Designing a minibinder for a Prevotellaceae maintenance system killer protein

This site on the maintenance system killer protein from Prevotellaceae mixes aromatic and aliphatic side chains with charges and exposed backbone. The chemical problem is to cover the oily groups without leaving their polar neighbours cut off from both water and hydrogen-bond partners.

Target sequence: MKEKQRSIHFSEMQRYLDLAYQRKQTVNIKAFRSDGHLVEYRGWLIHHQYWRGGYMRIINPVSHQIRQIPEIFILEVNGMKVYL

Starting binder, with 78 residues and three helices: SLSEEEKYNDLIAFRNAIPGIPVYEQMIKDLKAENEEAGGDPEIAAEIAELEKNLAKRKKFAADGGEPGTFLEHLRAN

The two are predicted to dock like this:
């Protein structure tokens, strides 16, 4: 088993999130909101990925809040920095 | 030859160069269709309103010839 991954390529991130969705695993996501502010979503579930639209829907399992996130504005997933 | 940090910084600069207009347009289209089918949800309606406001700012920045690398700083300042 390899050590903790510090960064992740964007295409690998997409597959990683799809796997987290399939396994019903929570994720920590740091991303830009539409207003340009950086937000951290800690312990959220992947509700759906909209492959044709380039965005995903996440849900907070405690509050049941739902958010849409363009994948190109995701900076970090579970501490891994996303790069192109 | 780029380091991991340089790649990450390039991603931030790249994201500053892409205002995300097509993604937000698709998101808004999908949310409107979903909200119409569901008969109206105030939380979804509020999300649509915020996205439309910020999309308009992004479109204006692009139309005014704003430099893509300064987009996020511009959006936050305005």
């Amino acid at each position: 088993m390899k050590e903790k991954q510090r960064s992740i390529h964007f295409s690998e991130m997409q597959r990683y999130l799809d796997l987290a969705y399939q396994r019903k695993q929570t994720v920590n996501i740091k991303a830009f909101r539409s207003d340009g502010h950086l937000v951290e979503y800690r312990g959220w579930l992947i509700h759906h990925q909209y492959w044709r639209g380039g965005y995903m829907r996440i849900i907070n399992p405690v509050s049941h809040q739902i958010r849409q996130i363009p994948e190109i504005f995701i900076l970090e997933v579970n501490g891994m920095k996303v790069y192109l | 030859s780029l380091s991991e940090e340089e790649k990450y910084n390039d991603l931030i600069a790249f994201r500053n160069a892409i205002p995300g207009i097509p993604v937000y347009e698709q998101m808004i289209k999908d949310l409107k269709a979903e909200n119409e089918e569901a008969g109206g949800d105030p939380e979804i309606a509020a999300e649509i309103a915020e996205l439309e406001k910020n999309l308009a700012k992004r479109k204006k920045f692009a139309a005014d010839g704003g430099e893509p690398g300064t987009f996020l700083e511009h959006l936050r300042a305005n």

All structures and outcomes here are computed predictions, and none comes from an assay. Each mutant is built on and compared with the parent, meaning the best binder so far.

1. What do F14Y, I18L and Y24R do in helix 1? Predicted affinity is far lower. In the parent, Phe14 rests on target Leu84, Ile18 grazes target Phe73, and Tyr24 covers target Ser34, Pro70 and Phe73. A charge may suit that largely nonpolar patch poorly, but the mutant cannot be placed reliably and no change is isolated.

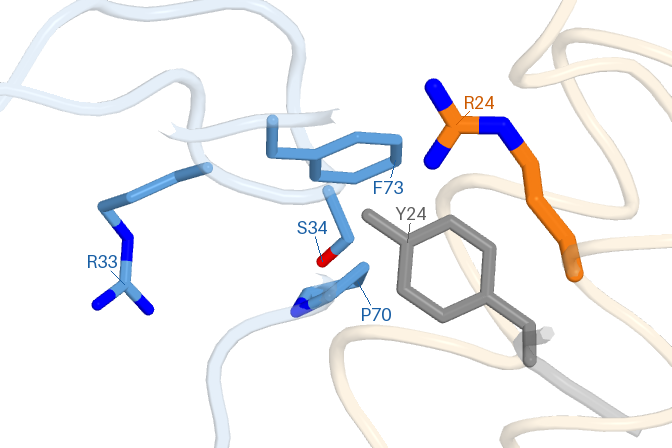
Y24R is shown with the old side chain gray, the new one orange, and target Arg33, Ser34, Pro70 and Phe73 blue. Each close-up shows one of several predicted models, with close polar atoms joined by dashes; a bond that most other predictions lack is treated as absent in the text.

2. How does R58M fare in helix 2? It is predicted to bind worse. Binder Arg58 lies against target Phe73 and hydrogen-bonds to the backbone of target Ser34. Methionine cannot donate that bond, a likely cause, although the mutant's position is uncertain.

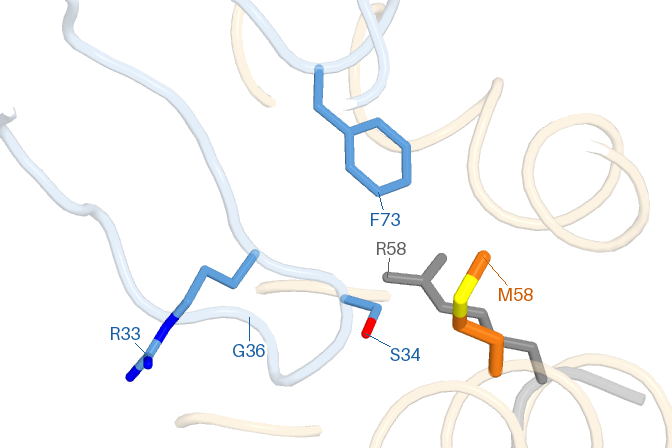
R58M is shown beside target Ser34, Gly36 and Phe73.

3. What follows from V23S, Y24G and E47Q? The result is a large predicted loss, with no dependable model of the complex. Binder Val23 and Tyr24 both cover target Pro70, while Glu47 in helix 2 hydrogen-bonds to target Gln68. Serine and glycine offer much less nonpolar surface, and glycine may also loosen helix 1.

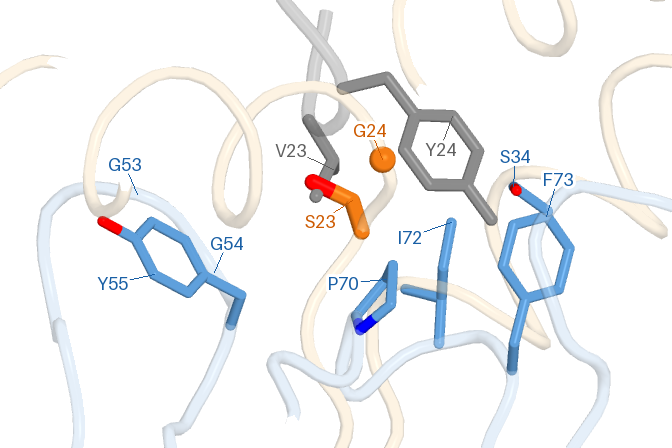
Y24G and V23S are laid onto the parent's pose near target Ser34, Pro70 and Phe73.

4. How do G20A, V23I and L72V perform together? Predicted binding is reduced. In helix 1, Ala20 meets target Phe73 and Ile23 reaches target Ile72 as well as Pro70, while Val72 in helix 3 stays on target Phe32. Binder Lys7, Leu11 and Arg15 lose contact with target Tyr83, Val82 and Phe73, respectively, which may outweigh the additions.

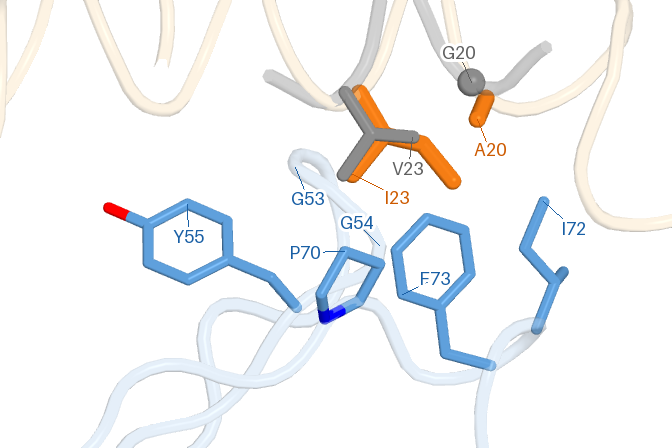
V23I and G20A appear with target Pro70, Ile72 and Phe73.

5. What is the effect of E34Y in helix 1? It is computed to be strongly unfavorable. Binder Glu34 forms a salt bridge with target Arg57, which neutral tyrosine cannot reproduce. The missing charge probably matters, though no trustworthy pose emerges.

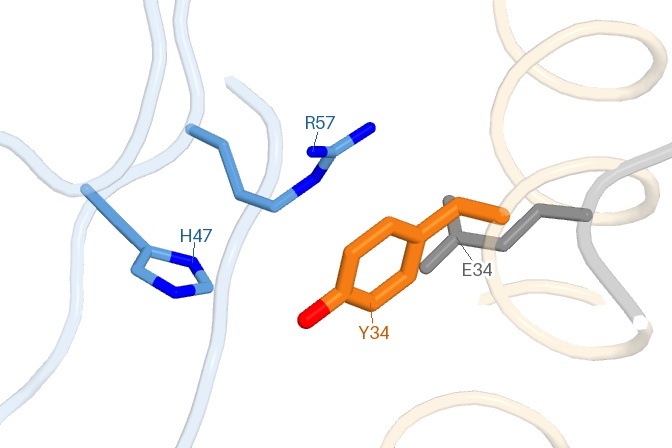
E34Y is shown near target His47 and Arg57.

6. What happens with Y8K, M27Q and R76Q? The mutant is predicted to bind far worse, and its placement is unresolved. Binder Tyr8 lies on target Leu75 and Lys81, binder Met27 on target Tyr55, Gln68 and Pro70, and binder Arg76 bonds to the backbone of target Gly36. Replacing two packing residues with more polar ones may be costly, but any of the changes could contribute.

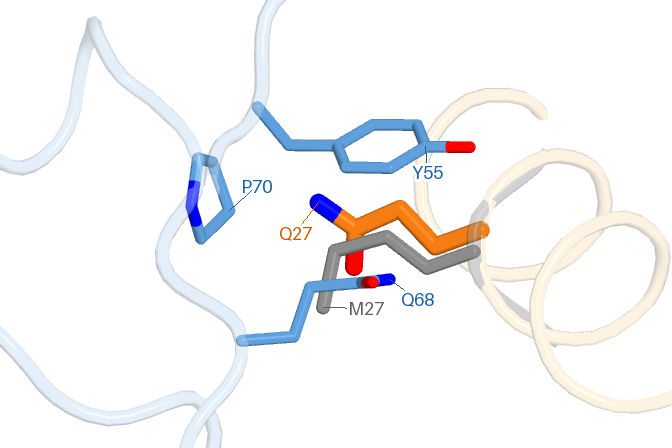
M27Q appears among target Tyr55, Gln68 and Pro70.

7. What does G20A do alone? It is predicted to bind better and becomes the parent. Binder Gly20 only skims target Phe73, whereas alanine sets a methyl group against it and generally favors a helix. The binder shifts, bringing its Asn9, Ile12 and Ala13 onto target Phe32 while its Lys7 and Tyr8 leave target Tyr83, Leu75 and Lys81. The predicted loss in mutant 4 therefore seems to involve V23I, L72V or both.

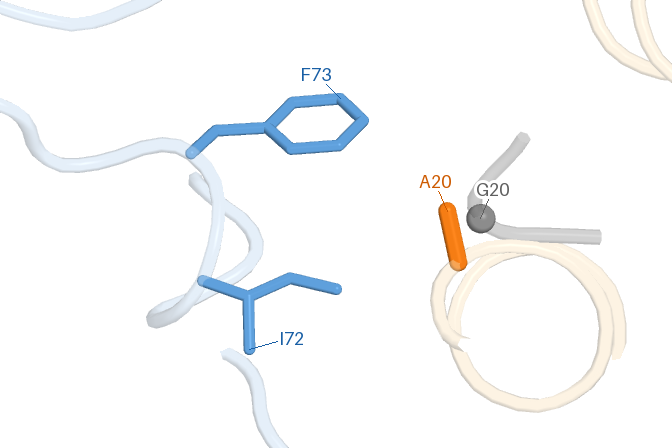
G20A is shown beside target Ile72 and Phe73.

8. How does E34Y behave with Ala20 in place? Predicted affinity is again far lower, and the pose uncertain. The same result in two parents supports the inference that binder Glu34 is valuable for its pairing with target Arg57.

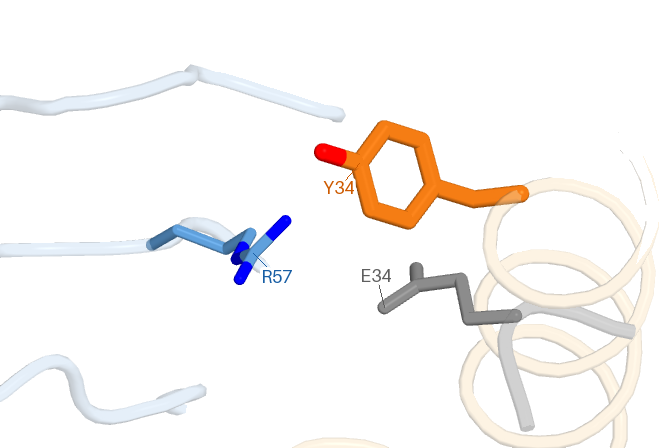
E34Y appears with target Arg57.

9. What comes of L75K in helix 3? Predicted binding is greatly reduced. Binder Leu75 rests on target Gly36, while lysine instead hydrogen-bonds to the backbone of target Asp35. Binder Arg76 loses its bond to target Gly36, and binder Ala13 and Leu72 leave target Phe32, so the new bond apparently fails to repay the disturbance.

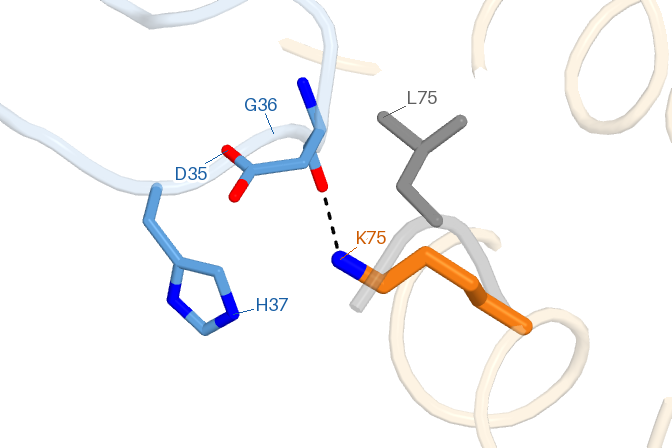
L75K is shown near target Asp35, Gly36 and His37, with the parent laid onto the new pose.

10. What about R15M, L75N and R76N? They bring a large predicted loss. Binder residues 15 and 75 let go of target Leu84 and Gly36, respectively. Binder Asn76 only brushes target His37 and lacks arginine's bond to the target Gly36 backbone. The asparagines may be too short or polar to hold helix 3 against this stretch.

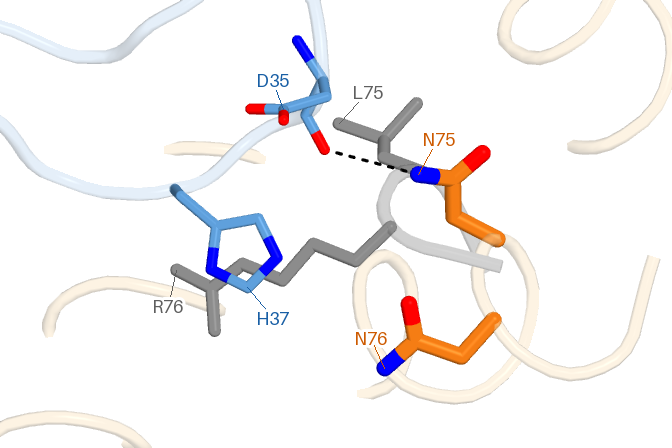
R76N and L75N appear near target Asp35 and His37, with the parent laid onto the new pose.

11. How does A17L in helix 1 turn out? Predicted affinity is far higher, and the change is carried forward. Neither side chain touches the target consistently, so direct contacts do not explain it. Binder Asn16 gains target Phe73 and binder Tyr24 gains target Pro70, while some other contacts lapse. Leucine may help by adjusting the binder's internal packing.

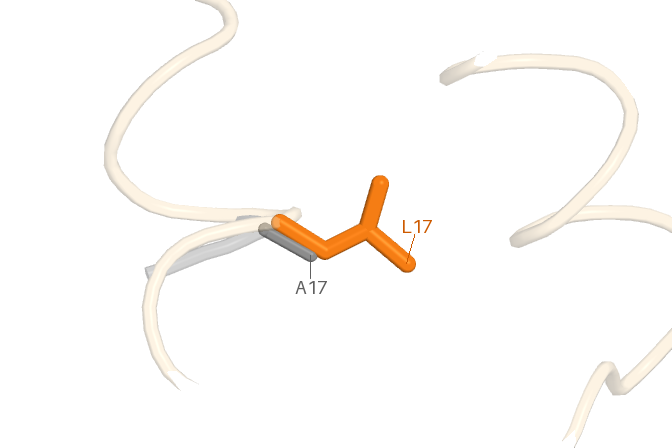
A17L is shown with no target residue close enough to draw.

12. What results from L11M, Y24F and E73L? Predicted binding is improved, and all three enter the parent. Binder Phe24 keeps a ring against target Ser34 and Phe73, though no longer against Pro70. Binder positions 11 and 73 make no lasting target contact before or after, and binder Glu5 gains a salt bridge with target Lys30. No single change can take the credit.

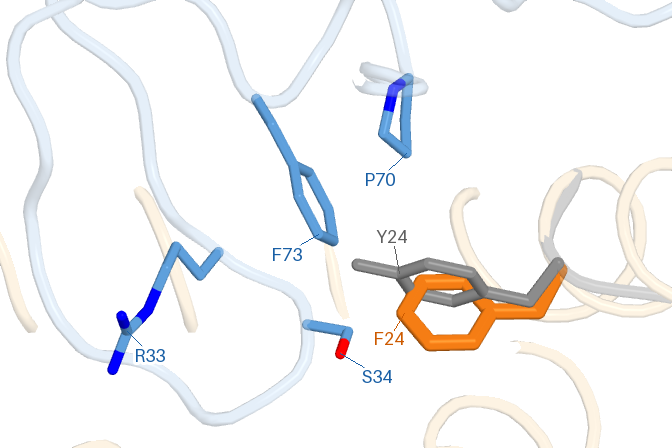
Y24F appears with target Ser34, Pro70 and Phe73.

13. How do Q26K, M27F and L75N fare? They are computed to be strongly unfavorable, leaving no reliable pose. Binder Gln26 scarcely meets the target, but Met27 fits among target Tyr55, Gln68 and Pro70, and binder Leu75 covers target Asp35 and Gly36. A rigid ring may not fit where methionine bends, and L75N also appears in mutant 10.

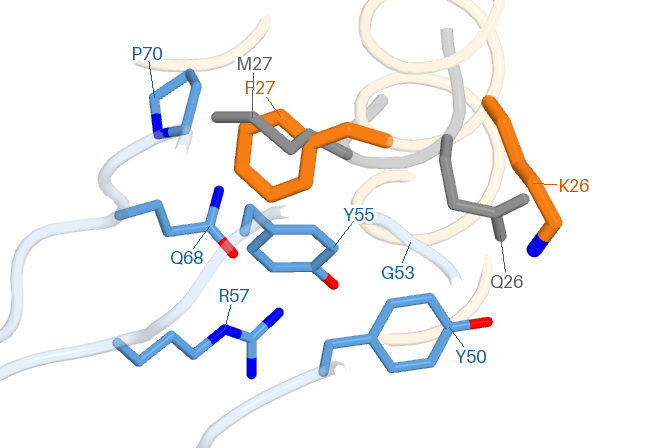
M27F and Q26K are laid onto the parent's pose near target Gly53, Tyr55, Gln68 and Pro70.

14. What do R15W, M27L and N54R bring? The mutant is predicted to bind far worse. In the parent, Arg15 touches target Leu84, Met27 sits by target Tyr55, and Asn54 in helix 2 hydrogen-bonds to target Ser34. Added bulk or branching could spoil these fits, but without a credible pose the cause stays open.

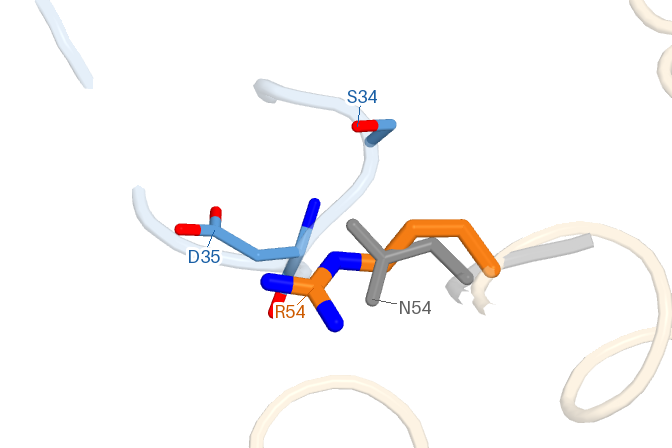
N54R is shown beside target Ser34 and Asp35.

15. What does N54Y do by itself? It gives a large predicted loss. Tyrosine lies against target Ser34 and Phe73 but lacks asparagine's hydrogen bond. The binder shifts, and its Glu47 and Arg58 lose their bonds to target Gln68 and the Ser34 backbone. The ring seems too bulky for this polar network.

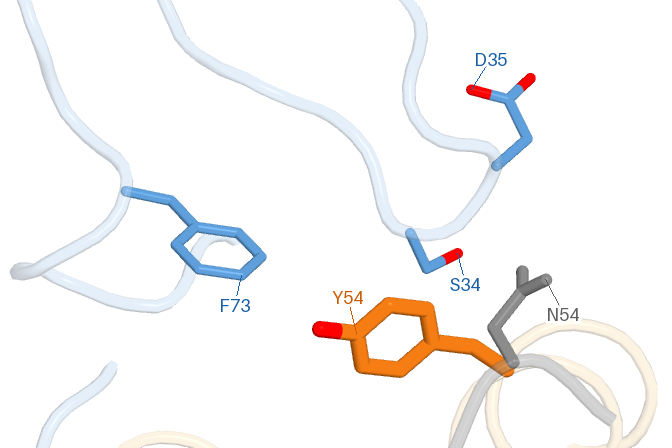
N54Y appears with target Ser34, Asp35 and Phe73.

16. What happens with A13I, L31K and N54M? Predicted affinity is lower. Binder Ile13 stays on target Phe32, but Lys31 trades leucine's contact with target Gln68 for a positive charge near target Arg57. Binder Met54 still touches target Ser34 and Asp35, without the hydrogen bond. Repulsion and lost polar bonding are both plausible causes.

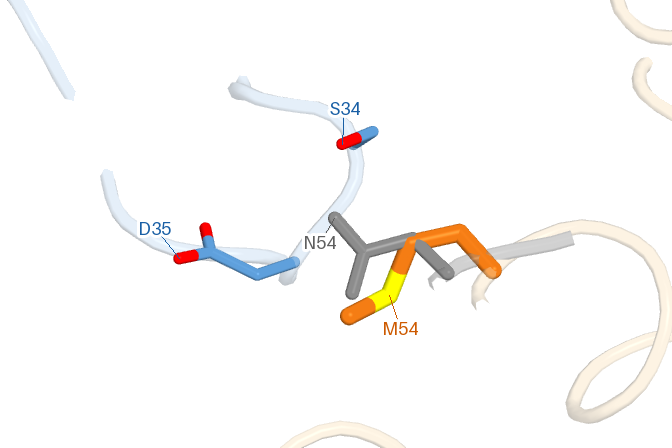
N54M is shown near target Ser34 and Asp35.

17. How do F24L, N54H and R76Q perform? Predicted binding is greatly reduced. Binder His54 and Gln76 preserve the hydrogen bonds to target Ser34 and Gly36, whereas binder Leu24 loses the contact with target Phe73. Helix 1 also gives up contacts with target Lys30 and Phe32. Losing the ring is a likely contributor, though it is not tested alone.

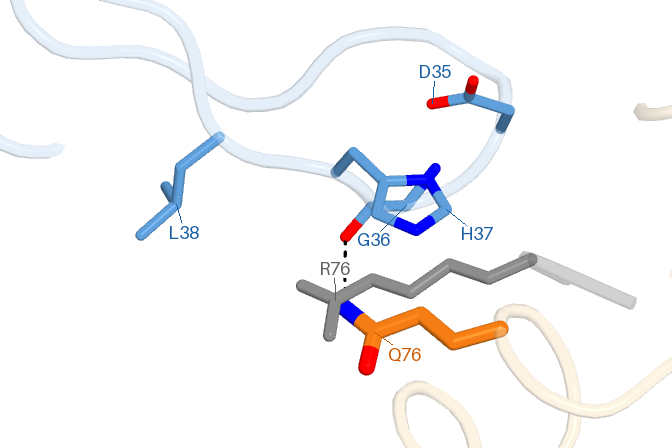
R76Q appears beside target Asp35, Gly36, His37 and Leu38.

18. What is the effect of N16F in helix 1? It is computed to be strongly unfavorable. Binder Asn16 hydrogen-bonds to the backbone of target Ile72, while phenylalanine instead settles against target Phe32, Gly36 and Phe73. Binder Asn9 and Ala13 leave target Phe32, and the salt bridge to target Lys30 breaks. The ring appears to displace more useful contacts than it creates.

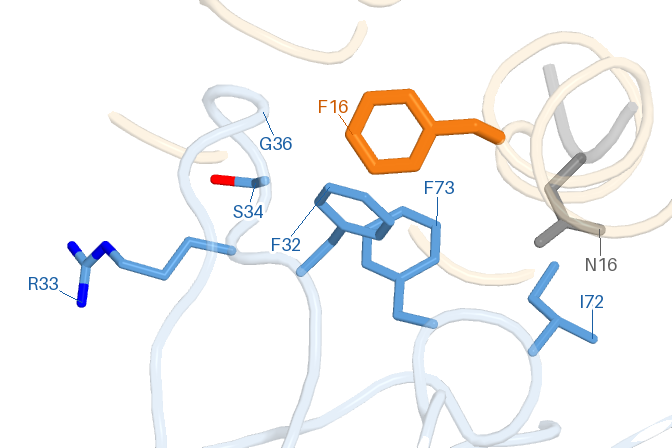
N16F is shown among target Phe32, Gly36, Ile72 and Phe73.

19. What follows from F14R, R15N and V23I in helix 1? Predicted affinity is far lower. Binder Arg14 takes over target Leu84 from position 15, where asparagine now bonds to the target Ile72 backbone and touches target Phe73. Binder Ile23 adds contact with target Ile72. These contacts do not explain the result, although Phe14 may support the binder's own fold.

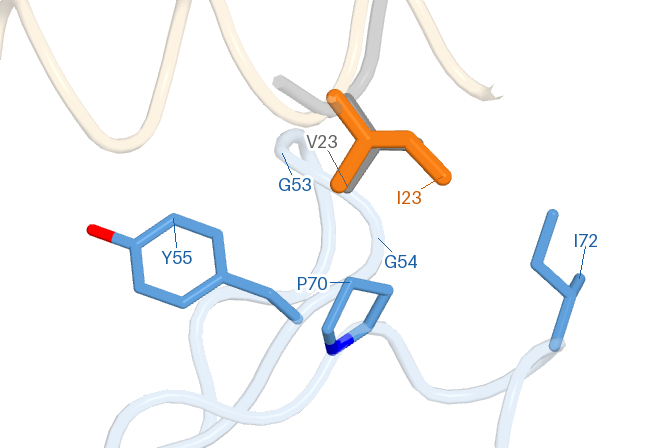
V23I appears with target Tyr55, Pro70 and Ile72.

The best design overall is mutant 12, which carries L11M, A17L, G20A, Y24F and E73L. It is predicted to bind far better than the start, with a confidently modelled interface.

Final sequence: SLSEEEKYNDMIAFRNLIPAIPVFEQMIKDLKAENEEAGGDPEIAAEIAELEKNLAKRKKFAADGGEPGTFLLHLRAN

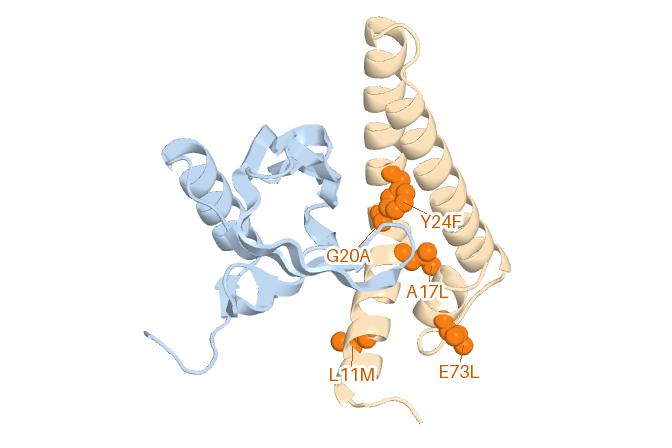
The final complex is shown with the target pale blue, the binder pale orange and side chains that differ from the start as orange spheres.

What does this target want from a binder? The predictions favor a nonpolar face on helix 1: small Ala20 and aromatic Phe24 on target Phe73, Val23 on target Pro70, and flexible Met27 between target Tyr55, Gln68 and Pro70. Binder Asn9, Ile12 and Ala13 cover target Phe32, and leucine is favored at binder position 17 despite making no steady target contact.

Around that face, the predictions favor matched polar partners: binder Glu34 and Glu5 opposite target Arg57 and Lys30, compact binder Asn16 and Asn54 bonding to target Ile72 and Ser34, and binder Arg58 and Arg76 reaching the target backbone at Ser34 and Gly36, with nonpolar Leu75 alongside in helix 3. They disfavor rings at binder positions 16 and 54, lysine at 75, and the uncharged replacements tried at 34 and 58. Less certainly, they also disfavor isoleucine at 23, losing the ring at 24, and placing a positive charge beside target Arg57.